Editing a minibinder against an Asgard ACT domain-containing protein

An arginine stood out on one helix of the target site, offering a positive charge beside a hydrophobic surface that ran onto neighbouring strands. The target was an ACT domain-containing protein from the Asgard group, and the starting design was a 73-residue minibinder that met it with two helices.

Target sequence: MAKKDKKISKITIAKMLKLEPMKSVQLTSEFLEALKPEAGNYAVIILTPNTKIIRIIPTSTNKAYKIAIDIGKLTPDFLRRIGNLFLKLGVKALYSTGLCFMEEKCVFDGYIDSEEFDKIDVENLKAEIMAVEGITGLDITILEAE

Starting binder: SSFAEMLKAQMFQLFFQLYFAFMNELQDIAEIAGSSPEERREAKQIADDFFDLLEILWDIAMQFIREFERRRR

Predicted complex (target, then binder):
Amino acid sequence: MAKKDKKISKITIAKMLKLEPMKSVQLTSEFLEALKPEAGNYAVIILTPNTKIIRIIPTSTNKAYKIAIDIGKLTPDFLRRIGNLFLKLGVKALYSTGLCFMEEKCVFDGYIDSEEFDKIDVENLKAEIMAVEGITGLDITILEAE
Amino acid sequence: SSFAEMLKAQMFQLFFQLYFAFMNELQDIAEIAGSSPEERREAKQIADDFFDLLEILWDIAMQFIREFERRRR
């Protein structure tokens, strides 16, 4: 029988926390040491309410942008056109997600670091997105730390 | 109708999740592999192949949903 040489690599850091409706929760020093916040010392914090998952994503600046797209009809063509548009423009999201409430009511959310967003032609981005069939709305919101 | 509506919602959500999982990985790979015009062209070709596959899966899923709706009536 071959000798077992492998050890399971550590890929997660985990702690149990008590969630109380009227109290905030702090990230422990172990989490912060692993996140290694550097110059800027900021993160975007994103809660997805329907899954109750929070993501904390470090950023190099105190700003990020949220692109929200309302979709009246989700189609494979929409996914192809949006995906190719983002590749063409070099738009890399910090995080992207979407949810369909019903057949003809879906939402796409993308979060983009300001360092990346400032490189793009915003008016061209808006025009290209709104030209895609099925899109019924577009909102771009700045998230800025105080 | 309730079952068919839930099946549609789940299928749409699965396609969204497939899209995000693939696109996030592709963008990471393309950026890591560099920024040469050849590498960006390869990333686009891989993306187009994925979108072709996604379209096929979409058509199959919609066909299953329509068949379920038809059998109930």
């Amino acid at each position: 029988m071959a000798k077992k040489d492998k050890k399971i690599s550590k890929i997660t850091i985990a702690k149990m926390l008590k969630l109380e409706p009227m109290k905030s929760v702090q990230l422990t020093s172990e989490f912060l040491e692993a996140l290694k916040p550097e110059a800027g010392n900021y993160a975007v914090i994103i809660l997805t309410p329907n899954t109750k998952i929070i993501r904390i994503i470090p950023t190099s600046t105190n700003k990020a942008y949220k692109i929200a797209i309302d979709i009246g009809k989700l189609t494979p063509d929409f996914l192809r056109r949006i995906g190719n548009l983002f590749l063409k423009l070099g738009v890399k999201a910090l995080y992207s997600t979407g949810l369909c409430f019903m057949e003809e009511k879906c939402v796409f959310d993308g979060y983009i670091d300001s360092e990346e967003f400032d490189k793009i032609d915003v008016e061209n981005l808006k025009a290209e997105i709104m030209a895609v069939e099925g899109i019924t709305g577009l909102d771009i919101t700045i998230l800025e730390a105080e | 109708s309730s079952f068919a509506e839930m099946l549609k919602a789940q299928m749409f959500q699965l396609f969204f999740q497939l899209y995000f999982a693939f696109m996030n990985e592709l963008q990471d790979i393309a950026e890591i592999a560099g920024s040469s015009p050849e590498e960006r062209r390869e990333a686009k070709q891989i993306a187009d192949d994925f979108f072709d596959l996604l379209e096929i899966l979409w058509d199959i899923a919609m066909q299953f949903i329509r068949e379920f709706e038809r059998r109930r009536r």

All structures and outcomes came from computational prediction, and none was measured experimentally. Each variant was made from, and compared with, the best design up to that point, called the template. Unless marked otherwise, residues numbered below 60 belong to the binder and those above 70 to the target.

The first variant combined Q17->H and D52->W. Q17 had grazed T97, and D52 had formed a salt bridge with R80. So edited, the binder was predicted to bind far less strongly, and no reliable pose emerged. Replacing the arginine's acidic partner with a bulky ring was a plausible cause, although the edits were not separated.

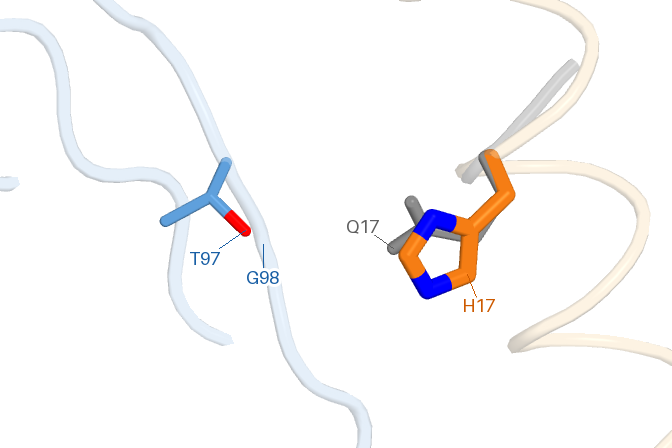
Q17->H laid onto the earlier pose near target T97 and G98, with the old side chain gray, the new one orange and target residues blue. Throughout, dashed lines are the polar contacts of just the one model drawn; only those that persist from model to model count as bonds in the text.

F16->H was paired with F51->W. F16 had nestled among L74, L79, G98, L99 and C106, while F51 had rested on R80, G83 and N84. The prediction marked this variant as strongly affinity-lowering, again without a dependable pose. Histidine probably suited the hydrophobic pocket poorly, and tryptophan may have been too large at 51.

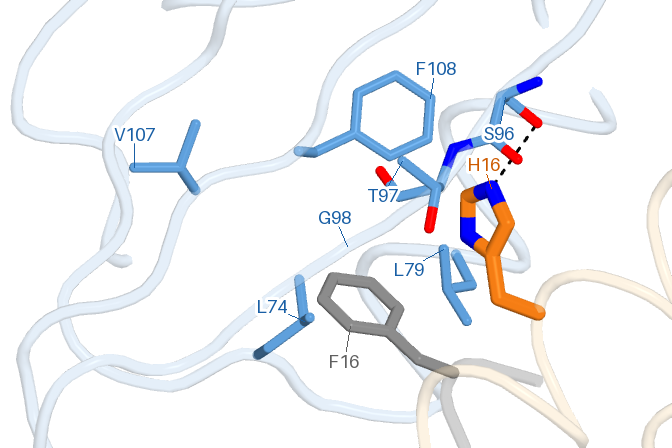
F16->H among target L74, L79, G98 and F108.

Y19->F came with K44->Q. Y19 had lain against L79 and G83, hydrogen bonding to the G83 backbone, and K44 had only brushed N84. In the modelled complex this was an affinity-enhancing change, and it became the template. F19 kept the packing without the hydroxyl, Q44 hydrogen bonded to N84, and the bridge from D48 to R80 lapsed. A nonpolar ring and a neutral amide may each have matched their surroundings better.

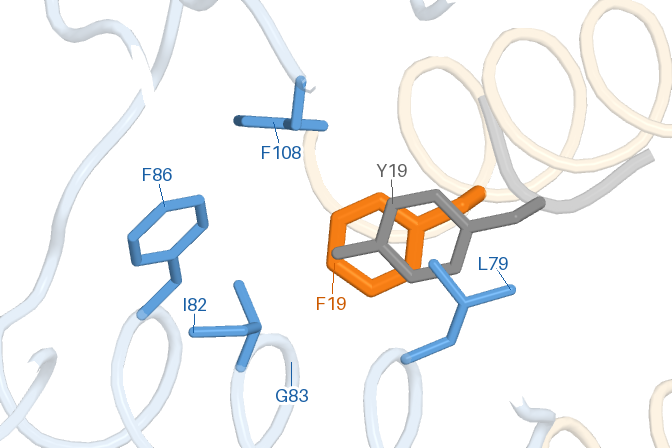
Y19->F beside target L79, I82 and G83.

The next variant carried Q13->T, L26->F, D28->N and D52->E. Q13 had skimmed G98, L26 had leaned on L87, and D28 and D52 had formed salt bridges with K92 and R80, respectively. This binder was expected to bind less avidly than the template. T13 reached L99 and bonded to the C100 backbone, and F26 stayed on L87, but both bridges faded. Their loss likely outweighed the gains, and even glutamate, with the same charge, did not stand in for D52.

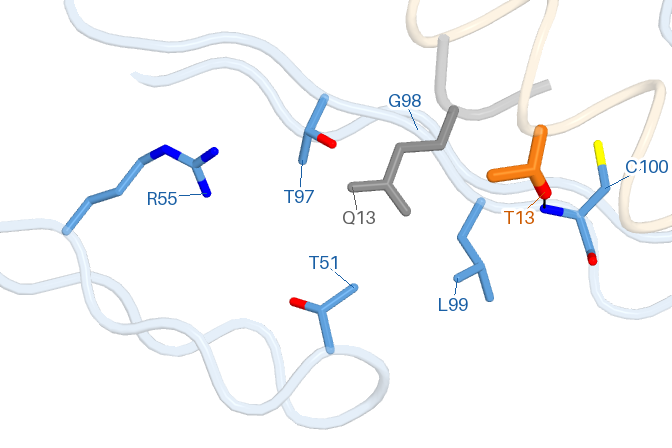
Q13->T near target G98, L99 and C100.

D52->N and E55->I were tried together. Both acids had paired with R80, and E55 had also touched P76. Predicted affinity stood far below that of the template, and the binder could not be placed with confidence. Removing both charges probably left R80 poorly compensated.

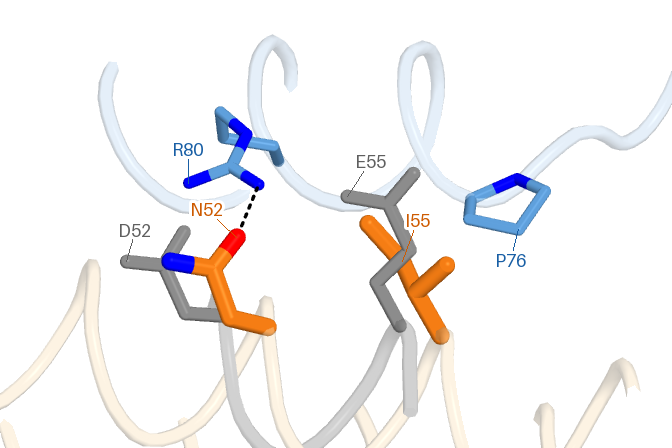
E55->I and D52->N by target P76 and R80.

F20->I was combined with A47->F. F20 had rested on S96, and A47 had scarcely reached L87. With these edits the binder was predicted to bind more strongly, and both were carried forward. I20 contacted S96, T97 and F108, while F47 spread across R80, G83, N84 and L87. Q17 gained a hydrogen bond to the G98 backbone, and D48 regained its bridge to R80. The new ring apparently filled vacant space over the target helix, while the smaller isoleucine may have fitted the strands more closely.

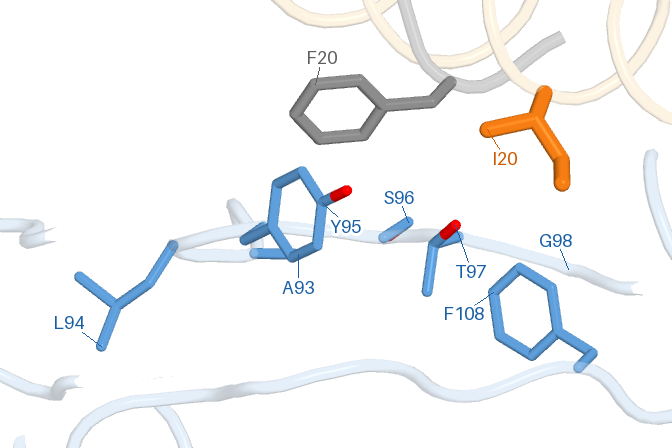
F20->I against target S96, T97 and F108.

Another variant joined F12->M, Q13->R, D28->K and F51->W. F12 had touched E103 and E104, and Q13 had lain on L99 while bonding to the G98 and C100 backbones. D28 had grazed K92, and F51 had covered L79 and R80. The variant was classed as sharply affinity-lowering in the prediction. M12 shifted to L74, T75 and P76, R13 touched C100 without the hydrogen bonds, and K28 made no lasting contact. W51 kept the old packing and added a bond to the P76 backbone. The lost bonds at 13 and a positive charge near K92 were both possible causes.

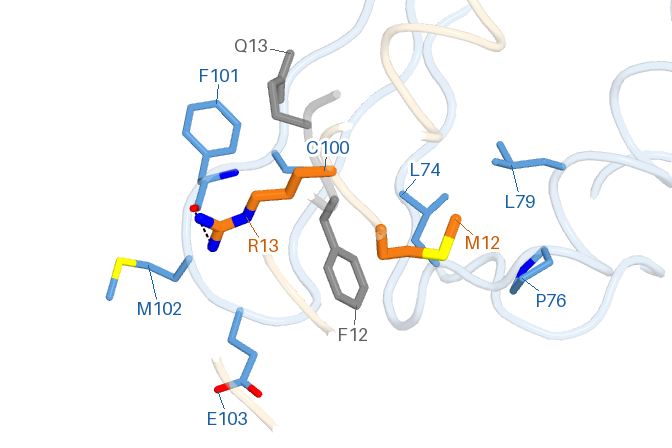
F12->M and Q13->R near target L74, P76, C100 and E103.

Q13->M, at the glutamine that bonded to G98 and C100, was paired with A43->G, at an alanine just within reach of L87. For the computed complex, this was an affinity-reducing change. M13 merely rested on C100, G43 lost touch with the target, and packing shifted around the helix bearing L87. Methionine could not replace the amide's hydrogen bonds, and glycine may have loosened the binder's second helix.

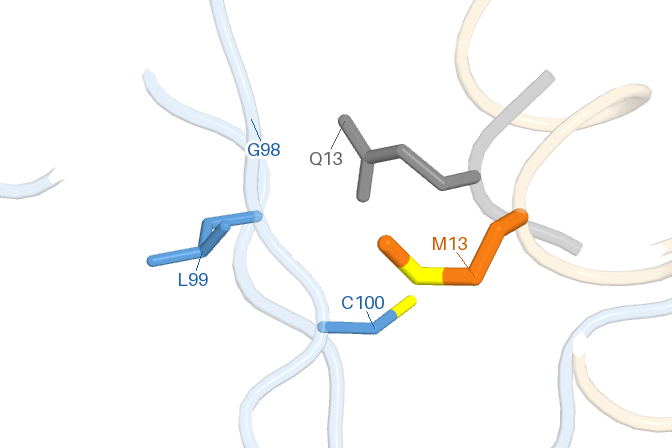
Q13->M beside target G98, L99 and C100.

Q44->M and F47->L altered the glutamine bonded to N84 and the ring spanning R80, G83, N84 and L87. The binder was expected to bind much less avidly than the template. M44 moved onto L87, which L26 left, and L47 retained only N84 and L87. Losing both the hydrogen bond and the ring's broad coverage probably accounted for the drop.

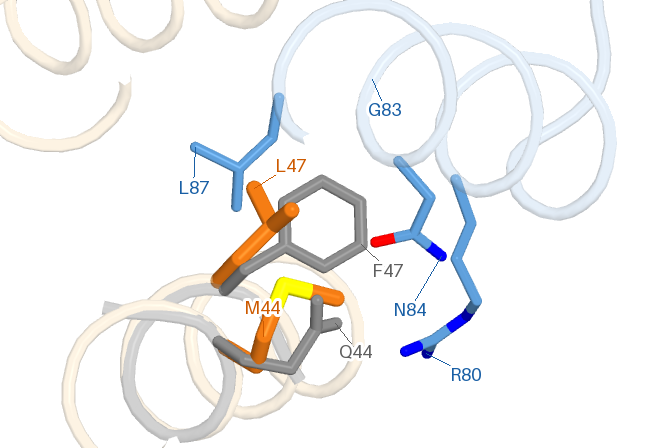
F47->L and Q44->M over target R80, G83, N84 and L87.

F12->R was tested with Q44->V. F12 had lain against E103 and E104, and Q44 had bonded to N84. Modelled affinity fell below the template's. R12 formed a salt bridge with E104, V44 met L87 and K88, and D48 took up a bond to N84, while F16, F19 and E31 each lost some packing. The new bridge apparently did not offset these changes, and a hydrophobic residue at 44 had again accompanied a decline.

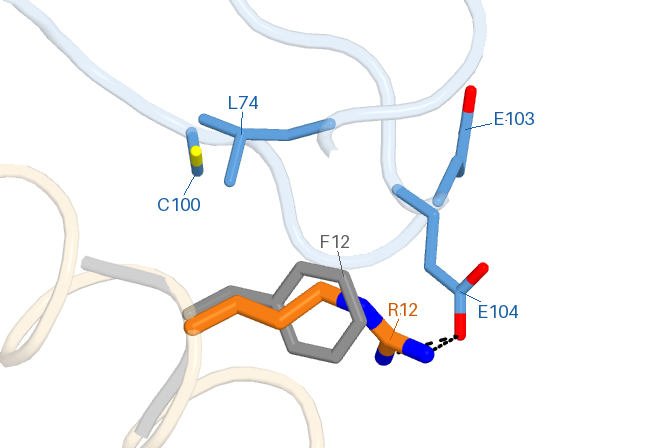
F12->R near target E103 and E104.

D48->L and F51->L replaced an acid paired with R80 and a ring lying on L79 and R80. The edited binder was predicted to bind far less strongly. L48 hardly reached N84, and although L51 kept the same partners, F47 slipped off R80, F16 off L99 and L26 off L87. The missing charge may have contributed, but an earlier template had improved while losing that bridge, so disturbed packing probably mattered too.

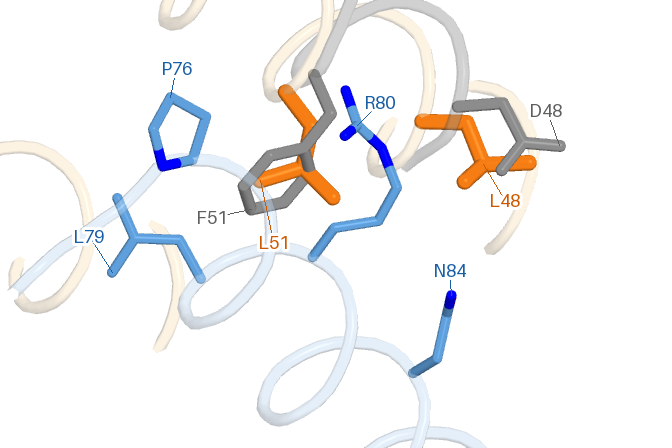
F51->L and D48->L near target L79, R80 and N84.

M23->S was combined with D28->G. M23 had sat over G83, and D28 had made slight contact with K92. The prediction labelled this variant markedly affinity-lowering. S23 only grazed F86, G28 held no contact, and L26 left L87. Because G83 has no side chain, a short serine probably left a hollow there, while glycine may have destabilized the binder's first helix.

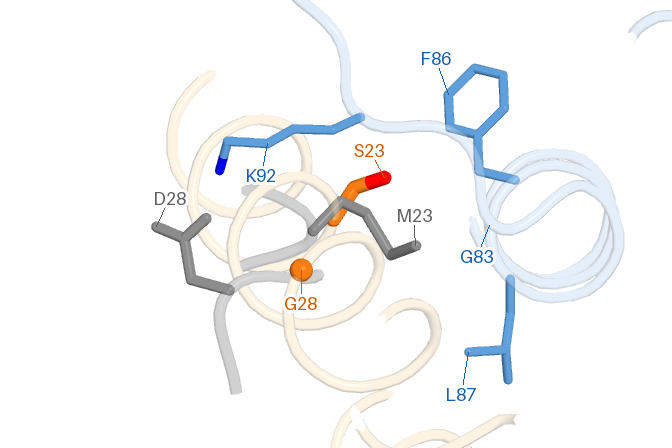
M23->S and D28->G near target G83, F86, L87 and K92.

Q13->N came with F51->M. Q13 had touched L99 and bonded to the G98 and C100 backbones, and F51 had covered L79 and R80. In the predicted complex the pair enhanced affinity, and it entered the template. N13 kept the bond to C100 and lay against that residue, while M51 extended to P76 without giving up L79 or R80. F12 also gained C100, and M23 gained L87. A shorter amide evidently still reached the strand, and flexible methionine may have followed the helix surface better than a ring or a branched chain.

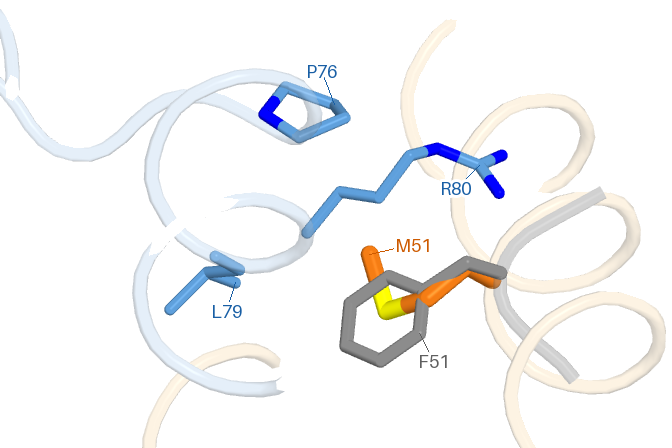
F51->M against target P76, L79 and R80.

K8->R and F12->Q both involved E103, with which K8 had formed a salt bridge and against which F12 had rested, along with C100. This binder was expected to bind more avidly than the template and replaced it. R8 kept the bridge and added packing, Q12 hydrogen bonded to the backbones of L74 and E103, and L54 reached P76. Glutamine seemed able to link two target loops through polar groups that phenylalanine could not satisfy.

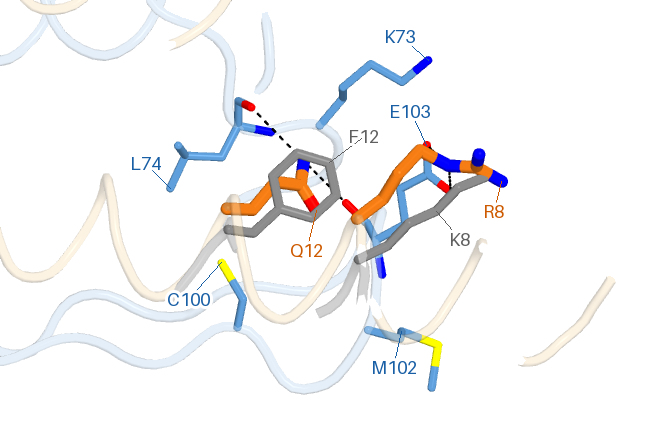
F12->Q and K8->R near target L74, C100 and E103.

L26->I was paired with M51->Q. L26 had leaned on L87, and M51 on P76, L79 and R80. Computed affinity lay below that of the template. I26 barely reached L87, and Q51 bonded to the P76 backbone and touched R80 but lost L79. F47 also left N84, and L54 left P76. A hydrogen bond was probably a poor exchange for hydrophobic packing at 51.

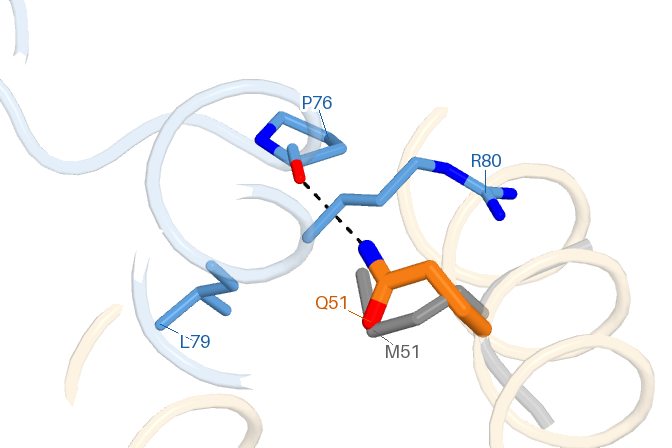
M51->Q beside target P76, L79 and R80.

L26->I was then tried with Q12->H, exchanging the leucine on L87 and the glutamine bonded to L74 and E103. The binder was predicted to bind about as strongly as the template, which was retained. H12 lay against L74, C100 and E103 without the hydrogen bonds, and I26 again only brushed L87. Histidine's packing may have made up for the bonds. Unless it also masked a cost of I26, the preceding decline owed more to M51->Q.

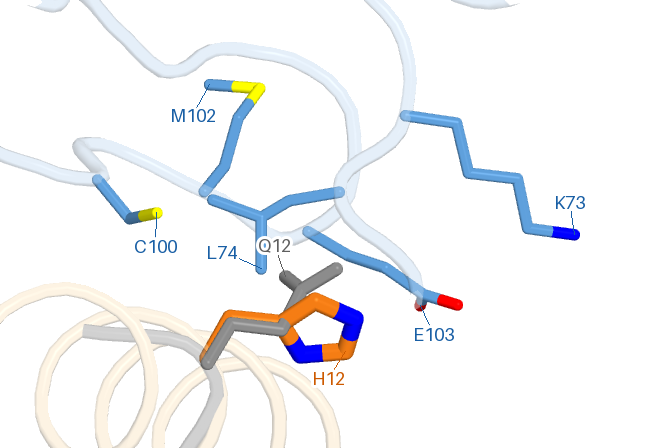
Q12->H among target L74, C100 and E103.

Q12->N and L26->H changed the same two residues, the link between L74 and E103 and the contact with L87. This variant was modelled as affinity-lowering. N12 only skimmed L74, C100 and E103, H26 made no stable contact, and M23 lost G83 and L87. Asparagine was probably too short to span the loops, and histidine may have disrupted the hydrophobic cluster around L87.

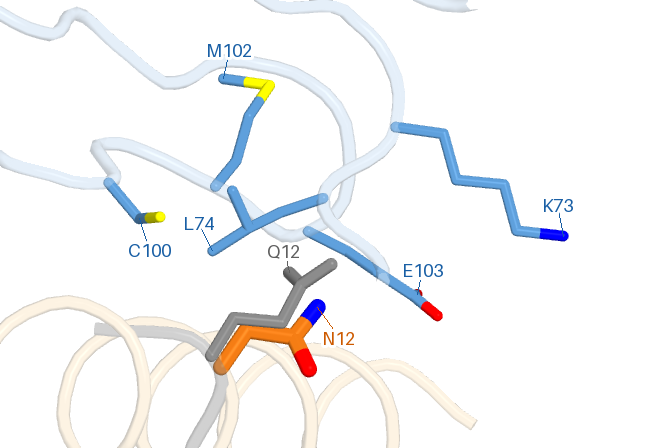
Q12->N near target L74, C100 and E103.

M6->Q, A9->I, A43->I and E55->Q were introduced together. M6 and A43 had made no consistent contact, A9 had touched M102, and E55 had rested on P76 while pairing with R80. For the modelled complex this was an affinity-enhancing change, and it was kept. I9 covered M102 and E103, I43 grazed L87, Q6 stayed clear of the target, and Q55 retained P76 without the bridge. Q12 gained C100, whereas W58 left L74 and E5 came near the like charge of E103. The larger side chain at 9 was a plausible source of the gain, although no edit was isolated.

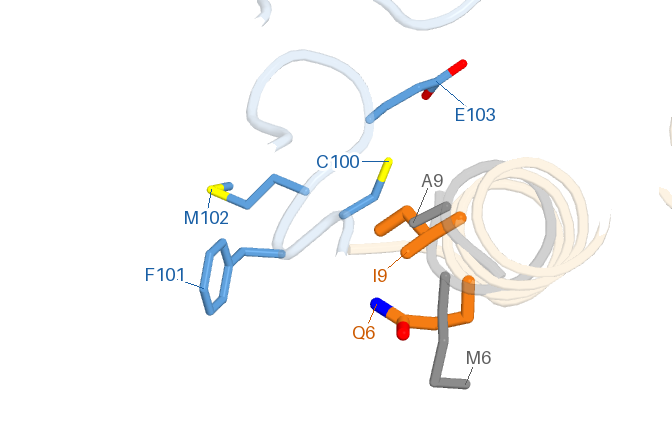
A9->I and M6->Q near target M102 and E103.

That variant was the best overall, with a confidently modelled interface and predicted binding far stronger than that of the starting design.

Final binder: SSFAEQLRIQMQNLFFQLFIAFMNELQDIAEIAGSSPEERREIQQIFDDFMDLLQILWDIAMQFIREFERRRR

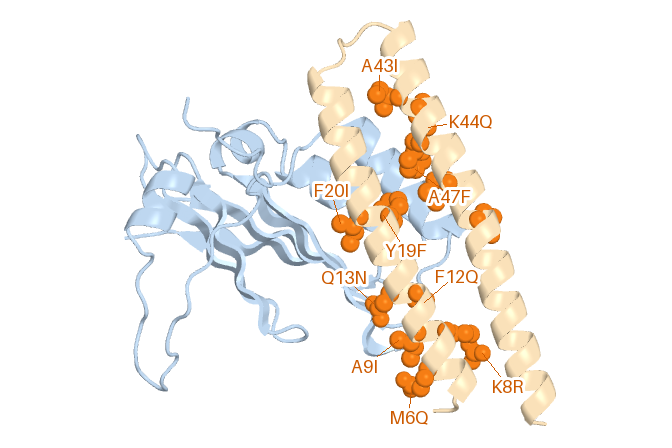
The final complex, with the target pale blue, the binder pale orange and side chains that differ from the start as orange spheres.

The predictions favored a hydrophobic centre, although edits always came in groups and individual preferences remained inferences. It comprised F16 in the pocket by L74, L79 and F108, F19 and M23 over G83, I20 on the strands, a broad aromatic ring at 47, and methionine at 51 across P76, L79 and R80. Around it they favored amides of suitable reach: glutamine at 12 between the loops, with histidine apparently tolerated, asparagine at 13 for the C100 backbone, and glutamine at 17 and 44 for G98 and N84. Near E103, arginine at 8 and isoleucine at 9 were preferred. D52 remained the partner of R80 and E31 that of K92, whereas the charge at 55 appeared dispensable.

The predictions disfavored variants that replaced D52 or D28, shrank the side chains at 23 or 47, put histidine at 16, or placed tryptophan, leucine or glutamine at 51. They also went against hydrophobic replacements for the amides at 13 and 44, and against glycine within the binder's helices.